# Designing an antibody Fv against a PemK/MazF toxin

The target is a type II toxin-antitoxin system PemK/MazF family toxin from *Paenibacillus*.

Target sequence: MRINTLHTEQTYRRGDLWLADLTGVTGSEQGGIRPAIILSNDIGNRFSPIVTIAIVSSQMGKKRLPTHVFLDAERYNLERDSIVLTEQLKTIDKWNLMRKLTSLDRHAMDEIEKALIVSLDIQLCAV

Starting Fv, with heavy (HC) and light (LC) chains each numbered sequentially: VH: QVQLQQWGAGLLKPSETLSLTCGVYGESLSGKSWSWVRQPPGKRLEWIGEIFGGGNTNYHPSLKSRVTISLDMSKNQFSLNLTSVTAADTAVYFCARLLITSDSKDNPWGQGTLVTVSS VL: DIQMTQSPSFVSASVGDRVTITCRASQGILSALAWYQQKPGKAPKLVIYAASNLQSGVPSRFSGSGSGTEFTLTISSLQPEDFATYYCQHYYTTTSFGQGTKLEIK

Modelled complex:
Amino acid sequence: MRINTLHTEQTYRRGDLWLADLTGVTGSEQGGIRPAIILSNDIGNRFSPIVTIAIVSSQMGKKRLPTHVFLDAERYNLERDSIVLTEQLKTIDKWNLMRKLTSLDRHAMDEIEKALIVSLDIQLCAV
Amino acid sequence: QVQLQQWGAGLLKPSETLSLTCGVYGESLSGKSWSWVRQPPGKRLEWIGEIFGGGNTNYHPSLKSRVTISLDMSKNQFSLNLTSVTAADTAVYFCARLLITSDSKDNPWGQGTLVTVSS
Amino acid sequence: DIQMTQSPSFVSASVGDRVTITCRASQGILSALAWYQQKPGKAPKLVIYAASNLQSGVPSRFSGSGSGTEFTLTISSLQPEDFATYYCQHYYTTTSFGQGTKLEIK
């Protein structure tokens, strides 16, 4: 297996927004080269050849779904206002990550985590 | 319709600093990568570096010690400074947007500026 | 540092011919490859992006294929206006260009 220089020197962290090549990724309505947010934990991000991501889309239709998280273009230095689609989770090879665009702040990650709970029907039990 | 127009001095002496500016019309600098590319006479295109609308830069390793790319968001412009020029820096210089994504497929280029460094 | 190598360096062909240009990357670049057409005294013009996608306004006789390390630009029926120099360019982690292929019309 050929080792790419970027992937031997790069740190991948939960909450990083990357430009990713999603061309031909099965089940993705938002294929092509586009932003994606890393959601996998940092132990996996350090040691695994793969990461889990959510698709980021600039298609701004009528979106009131609790699984969608709005990202303001000005606040996050994006080309366009965008939506994180927490119902569109993918596992991809790190080699599909091209360039790190930014890291999301705590506020954005809190909203994404709430949306993930809804999207995955996660049940938390208090003790 | 996005247009890039560039300007700056085209005749330099060795050891001077090359300074070019690229104005972006029809869209904001925000959220995009903006590049400088050069082409020595009769030779291949050479990428110099890029700047993102947030200010982060990437430079070609062979030029990194001499290159600065910067933004002026208030004028919607970005610029190239290349220090300590020699005759080897003689080229046509272009500004361009080279990063192509599903959300950004336009590929505007500036008109080119011939920069000659006298021997 | 990802190096791009084009072949051939020169092509001499007639109107109506099929022309194929190859670009090889020194390491994998996924599909993050573009093809440019450049005429003398002009800025390059994008022809193909993401290895195989035709840019808006480019004639359908142009096509691209490949992924990973090997890529091909094909002109299916050469026209007089296609005389130019063609460059491949990766935009995977940084950017670099191939050395170019000059296409001359017989």
């Amino acid at each position: 297996m050929r080792i790419n220089t970027l992937h031997t020197e790069q740190t991948y962290r939960r909450g990083d927004l990357w430009l990713a090549d999603l061309t031909g990724v099965t089940g993705s309505e938002q294929g092509g080269i586009r932003p994606a947010i890393i959601l996998s934990n940092d132990i996996g991000n350090r040691f695994s050849p793969i990461v889990t991501i959510a698709i980021v889309s600039s298609q701004m239709g009528k979106k009131r779904l609790p699984t969608h998280v709005f990202l303001d273009a000005e606040r996050y230095n994006l080309e366009r206002d965008s939506i994180v689609l927490t119902e569109q989770l993918k596992t991809i090879d790190k080699w599909n990550l091209m360039r790190k665009l930014t890291s999301l702040d705590r506020h954005a990650m809190d909203e994404i985590e709430k949306a993930l709970i809804v999207s995955l029907d996660i049940q938390l039990c208090a003790v | 319709q996005v247009q890039l127009q560039q300007w700056g001095a085209g005749l330099l002496k060795p050891s001077e600093t090359l300074s070019l500016t690229c104005g972006v019309y029809g869209e904001s600098l925000s959220g995009k990568s903006w590049s400088w590319v050069r082409q020595p006479p009769g030779k291949r295109l050479e990428w110099i570096g890029e700047i993102f609308g947030g200010g982060n830069t990437n430079y070609h390793p062979s030029l990194k010690s001499r290159v600065t790319i910067s933004l002026d968001m208030s004028k919607n412009q970005f610029s190239l400074n290349l220090t300590s020029v020699t005759a080897a820096d003689t080229a046509v210089y272009f500004c361009a947007r080279l990063l192509i994504t599903s959300d950004s497929k336009d590929n505007p280029w500036g008109q080119g500026t011939l920069v000659t460094v006298s021997s | 540092d990802i190096q791009m190598t084009q072949s051939p360096s020169f092509v001499s062909a007639s109107v109506g011919d099929r022309v194929t240009i190859t670009c090889r990357a020194s390491q994998g670049i996924l599909s993050a490859l573009a093809w440019y057409q450049q005429k003398p005294g002009k800025a390059p013009k994008l022809v193909i992006y993401a290895a195989s996608n035709l840019q808006s306004g480019v004639p359908s006789r142009f096509s691209g294929s490949g992924s990973g390390t090997e890529f091909t630009l094909t002109i299916s029926s050469l026209q007089p206006e296609d005389f130019a120099t063609y460059y491949c360019q990766h935009y995977y982690t940084t950017t670099s260009f191939g050395q170019g292929t000059k296409l001359e019309i017989k």

All structures and binding effects here are computed predictions, not experimental measurements.

## HC D103Q / LC G28H

Q: HC Asp103 forms a salt bridge with target Arg34 and hydrogen-bonds to Ser58, while LC Gly28 grazes target Asn4. What do glutamine and histidine do here?

A: Predicted affinity is about unchanged, so the starting Fv remains the parent sequence. HC Gln103 trades those bonds for packing against target Pro35, and LC His28 meets target Trp95. Gains may offset losses.

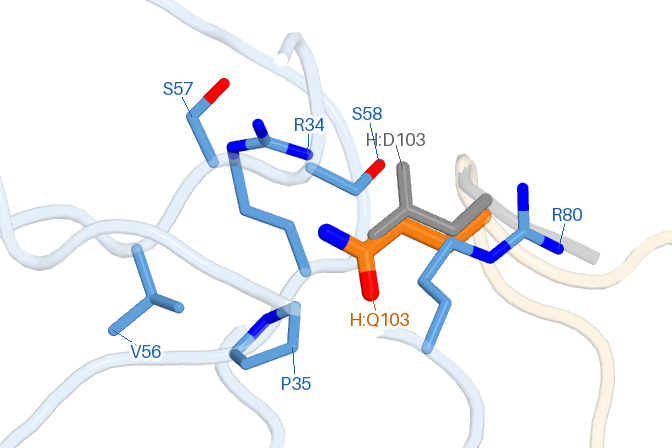
HC D103Q near target Arg34 and Ser58, with the old side chain gray, the new one orange and target residues blue. Throughout, dashed lines are the polar contacts of just the one model drawn; the text counts only contacts that most of the models share.

## HC L99R / LC Y92K

Q: HC Leu99 rests on target Leu19. LC Tyr92 hydrogen-bonds to target His7 and the Trp95 backbone and lies against Met98. How do positive charges fare instead?

A: Predicted affinity decreases. HC Arg99 sits near target Arg99, which loses its hydrogen bonds to LC Thr94 and Thr95. LC Lys92 keeps target Trp95 but loses His7 and Met98. Repulsion and lost packing may both contribute.

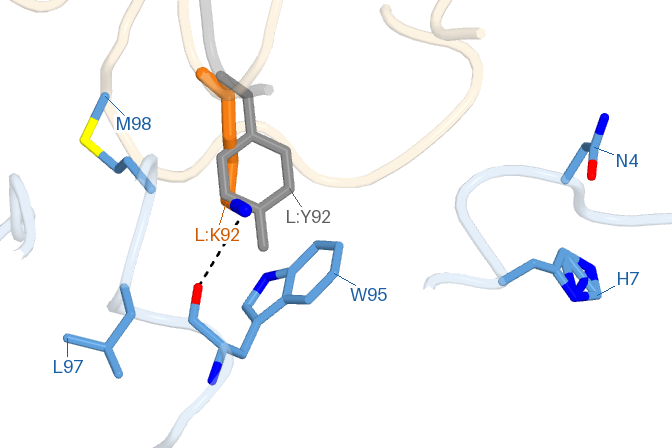
LC Y92K with target His7, Trp95 and Met98.

## HC G31K / HC T101V

Q: HC Gly31 skims the target's Asn77–Glu79 loop, and HC Thr101 contacts target Leu19 and Ile33. What follows from lysine and valine?

A: The design scores below the parent sequence. HC Lys31 engages target Leu78 and Glu79, but HC Val101 loses target Ile33. Valine resembles threonine without the hydroxyl, so polarity may matter there.

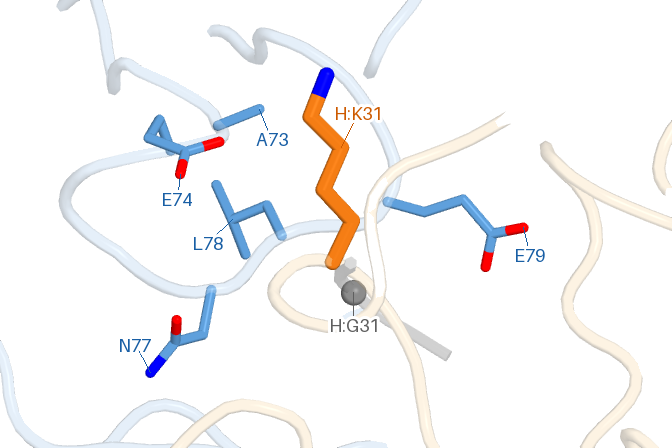
HC G31K with target Asn77, Leu78 and Glu79.

## HC K32Y / LC L30G

Q: HC Lys32 leans on target Glu79, and LC Leu30 on target Asp21 and Asn96. What if one becomes aromatic and the other loses its side chain?

A: The calculation shows no clear preference. HC Tyr32 spreads across target Pro35, Leu78, Glu79 and Leu101, while LC Gly30 hardly reaches target Asp21. The packing changes possibly cancel.

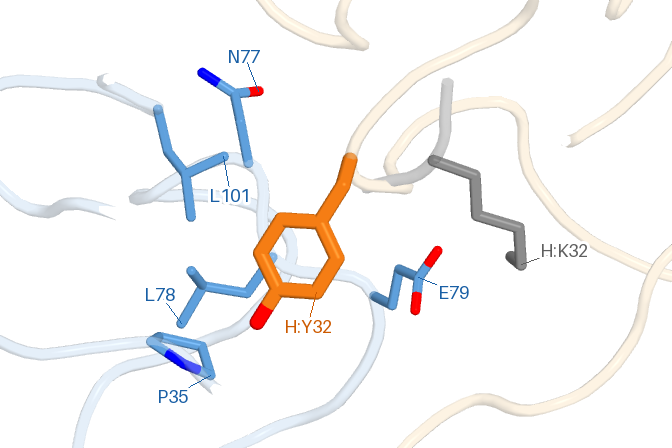
HC K32Y with target Pro35, Leu78, Glu79 and Leu101.

## HC S30Y / HC S102D

Q: HC Ser30 brushes target Leu78 and Glu79, and HC Ser102 hydrogen-bonds to the target backbone at Gly31 and Ile33. How do tyrosine and aspartate compare?

A: They score about level with the parent sequence. HC Tyr30 contacts target Glu74 and Asn77. HC Asp102 exchanges the bond to target Gly31 for a salt bridge with Arg34. Bonding to target Ile33 survives, which may explain the tolerance.

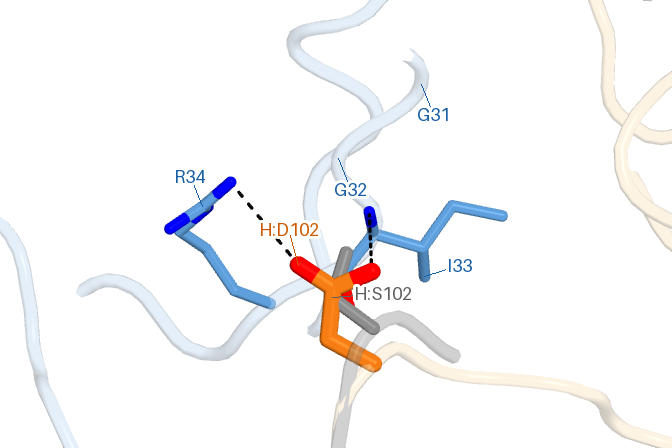
HC S102D with target Gly31, Ile33 and Arg34.

## HC G31I / HC G54M

Q: HC Gly31 and Gly54 both make only faint contact with target Asn77. Does hydrophobic bulk change anything?

A: Predicted affinity stays about the same. Both new side chains settle against target Asn77, and HC Ile31 also reaches target Leu78. Nonpolar contact with this largely polar loop seems to offer little.

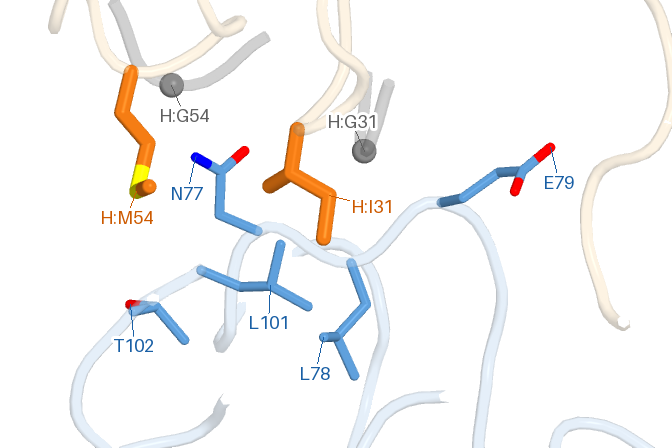
HC G31I / HC G54M with target Asn77 and Leu78.

## HC K32A / HC L99S

Q: HC Lys32 contacts target Glu79, and HC Leu99 contacts target Leu19. What happens when they shrink to alanine and serine?

A: The pair is disfavored by the calculation. Each short side chain scarcely reaches its former partner. Lost packing is the likely cost, though the two shares cannot be separated.

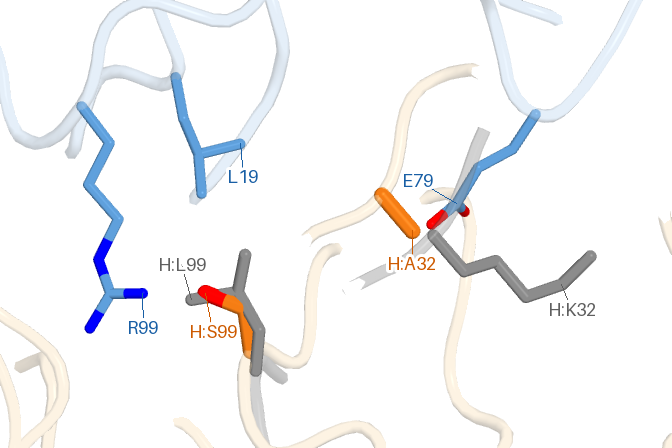
HC K32A / HC L99S with target Leu19, Glu79 and Arg99.

## HC G31K / LC L30V

Q: HC Gly31 lies at the edge of target Glu79, and LC Leu30 touches target Asp21 and Asn96. What do lysine and valine bring?

A: The design roughly ties with the parent sequence. HC Lys31 bonds backbone to backbone with target Glu79, and LC Val30 retains target Asp21. Tolerance of lysine here suggests, without proving, that HC T101V caused the earlier decrease.

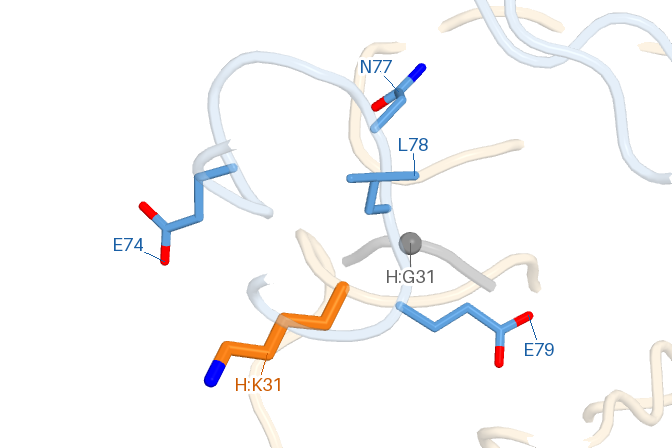
HC G31K with target Glu74, Leu78 and Glu79.

## HC G31I / HC I100S

Q: HC Gly31 only skirts target Asn77–Glu79, and HC Ile100 hardly meets target Ile33. How does the calculation treat isoleucine and serine?

A: Predicted affinity decreases sharply, and no reliable pose emerges to show why. Since HC G31I is tolerated in another pairing, suspicion falls on losing HC Ile100, which may support the shape of CDR-H3.

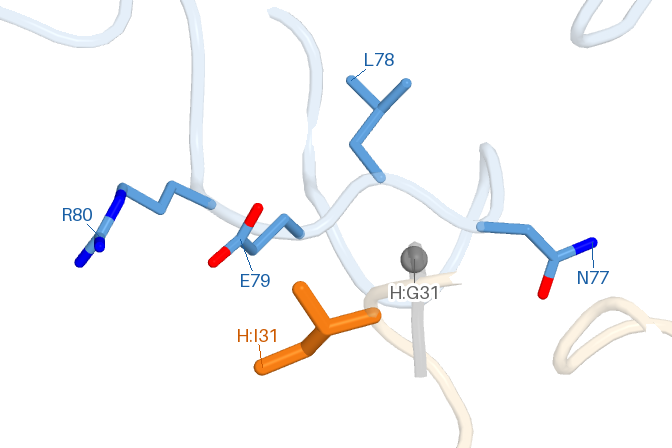
HC G31I laid onto the parent sequence's pose, with target Asn77, Leu78 and Glu79.

## HC G54V / LC Y91K

Q: HC Gly54 grazes target Asn77, and LC Tyr91 lies against target Met98. What comes of valine and lysine?

A: The design scores far below the parent sequence, and its placement is uncertain. A charge would plausibly suit the nonpolar methionine less than a ring does, but the valine may contribute too.

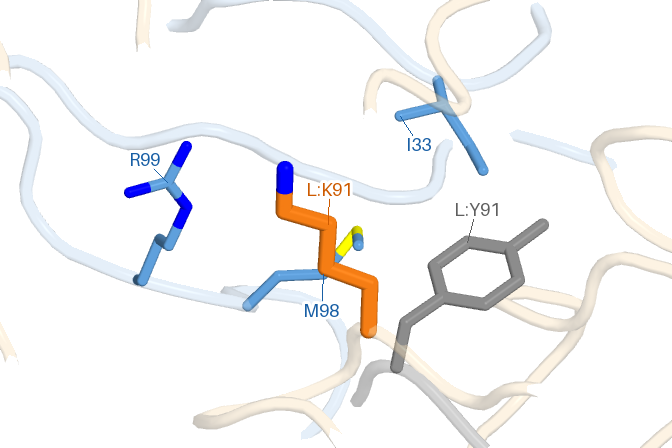
LC Y91K with target Ile33, Met98 and Arg99.

## LC A32M / LC Y92M

Q: LC Ala32 just reaches target Met98, which LC Tyr92 covers while bonding to target His7 and Trp95. What if both become methionine?

A: The calculation strongly disfavors this design and gives no dependable binding geometry. Crowding near target Met98 and loss of the aromatic ring are possible causes.

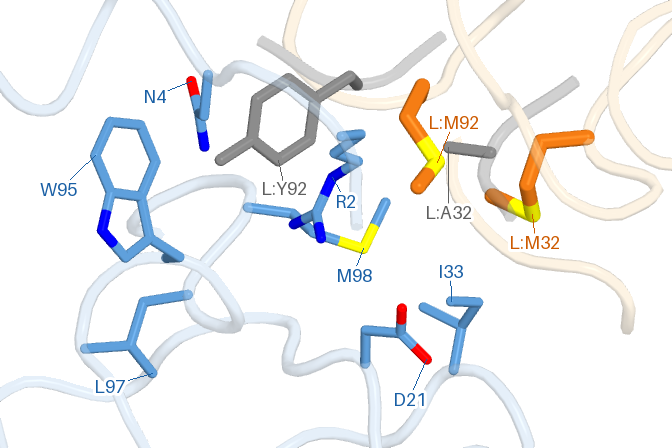
LC A32M / LC Y92M with target Trp95 and Met98.

## HC G54R / LC T93R

Q: HC Gly54 brushes target Asn77. LC Thr93 touches target Leu6 and bonds through its backbone to target Arg99. What does arginine do at both sites?

A: Predicted affinity increases, and this design becomes the parent sequence. HC Arg54 hydrogen-bonds to the backbone of target Glu74 and Arg75 and rests on Asn77. LC Arg93 bonds to target Tyr12 and the backbone of Lys94 and Leu97, and lies along Met98. Long hydrogen-bond donors appear to reach carbonyls that short residues cannot, though neither replacement is tested alone.

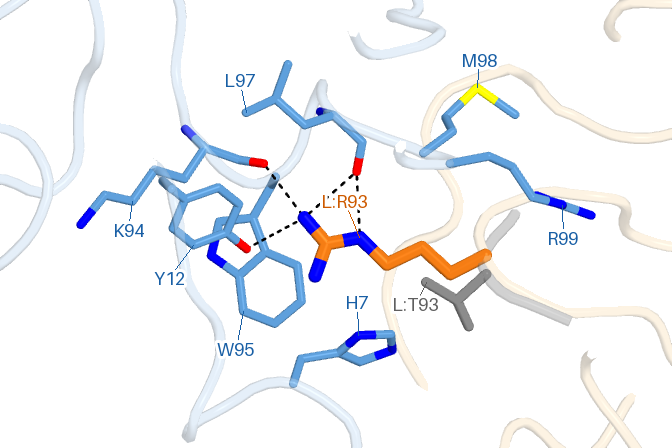
LC T93R with target Tyr12, Lys94, Leu97 and Met98.

## HC F52I / HC R54K

Q: HC Phe52 now sits against target Arg99, and HC Arg54 bonds to the backbone of target Glu74 and Arg75. How do isoleucine and lysine fare?

A: The design scores above the parent sequence and takes its place. HC Ile52 keeps the packing and adds a hydrogen bond from its backbone to target Asn77. HC Lys54 retains target Glu74 and Asn77 but releases Arg75. Slimmer side chains may let CDR-H2 seat better.

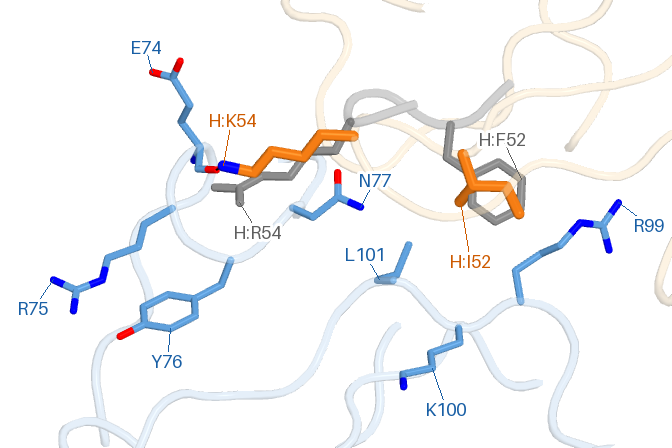
HC F52I / HC R54K with target Glu74, Asn77 and Arg99.

## HC K54V / HC N56I

Q: HC Lys54 bonds to the target's Glu74 backbone, while HC Asn56 scarcely contacts target Lys100. What is the effect of branched nonpolar replacements?

A: Predicted affinity decreases. HC Ile56 gains packing with target Lys100 and Leu101, but the bond to target Glu74 disappears, as do those from HC Gly31 and Ile52 to target Asn77. The added packing apparently cannot repay those losses.

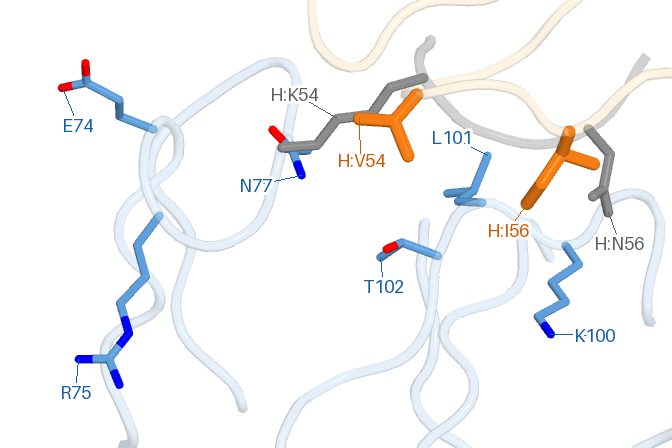
HC K54V / HC N56I with target Glu74, Asn77, Lys100 and Leu101.

## HC I100V / HC S104K

Q: HC Ile100 and Ser104 lightly touch target Ile33 and Glu79, respectively. Where do valine and lysine leave the design?

A: It scores far below the parent sequence. HC Lys104 forms a salt bridge with target Glu79, yet HC Ile52, Lys54 and Thr101 lose hydrogen bonds to target Asn77, Glu74 and Glu79. Either replacement could shift CDR-H3 and disturb its neighbors.

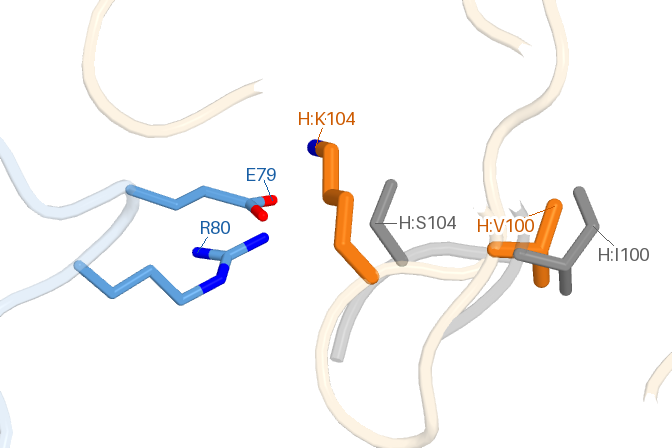
HC I100V / HC S104K with target Glu79 and Arg80.

## HC K54R / HC T101D

Q: HC Lys54 bonds to the target's Glu74 backbone. HC Thr101 contacts target Leu19 and Ile33 and hydrogen-bonds to Glu79. What about arginine and aspartate?

A: The pair is strongly disfavored by the calculation. Packing persists at both positions, but both hydrogen bonds vanish. Because HC Arg54 appears in an earlier favored design, the likelier cause is aspartate, which puts negative charge beside nonpolar residues and near target Glu79.

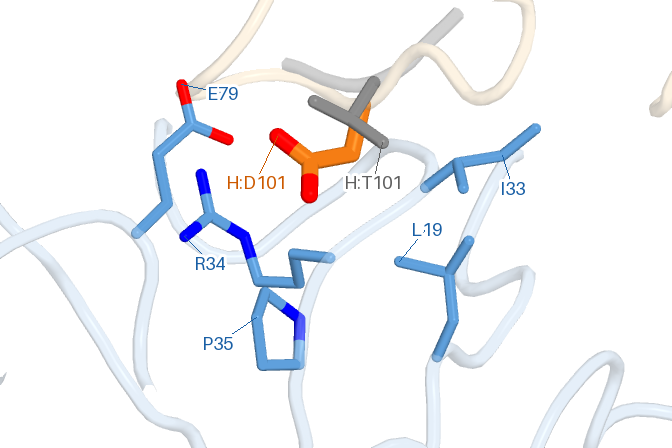
HC T101D with target Leu19, Ile33 and Glu79.

## What the target wants from a binder

The best design carries HC F52I / HC G54K / LC T93R. Its predicted affinity is far above that of the starting Fv, and its interface is modelled with confidence.

Final sequence: VH: QVQLQQWGAGLLKPSETLSLTCGVYGESLSGKSWSWVRQPPGKRLEWIGEIIGKGNTNYHPSLKSRVTISLDMSKNQFSLNLTSVTAADTAVYFCARLLITSDSKDNPWGQGTLVTVSS VL: DIQMTQSPSFVSASVGDRVTITCRASQGILSALAWYQQKPGKAPKLVIYAASNLQSGVPSRFSGSGSGTEFTLTISSLQPEDFATYYCQHYYRTTSFGQGTKLEIK

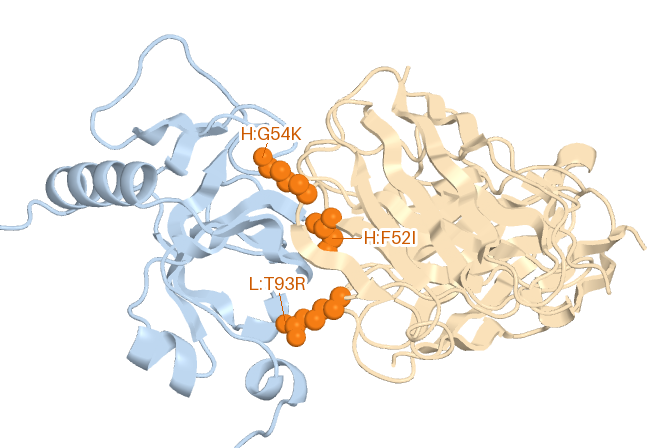
The final complex, with the target pale blue, the binder pale orange and side chains that differ from the start as orange spheres.

The predictions favor long hydrogen-bond donors that reach the target backbone: LC Arg93 at target Lys94 and Leu97, and HC Lys54, alongside HC Ile52, at target Glu74. They favor keeping aromatic LC Tyr91 and Tyr92 around target Met98 and Arg99, with acidic HC Glu50 and nonpolar HC Leu99 also meeting that arginine. In CDR-H3, they favor retaining HC Ile100, a small neutral hydroxyl at HC Thr101, and backbone pairing between HC Ser102 and target Ile33.

Designs are disfavored when they put positive charge or a small polar residue at HC 99, shorten HC Ile100, replace HC Thr101, or remove either of those LC tyrosines, although all this evidence comes from paired replacements. Extra bulk in CDR-H1 brings no clear predicted gain, and new packing or salt bridges are disfavored where the hydrogen bonds to the target's Glu74–Glu79 loop are lost in exchange.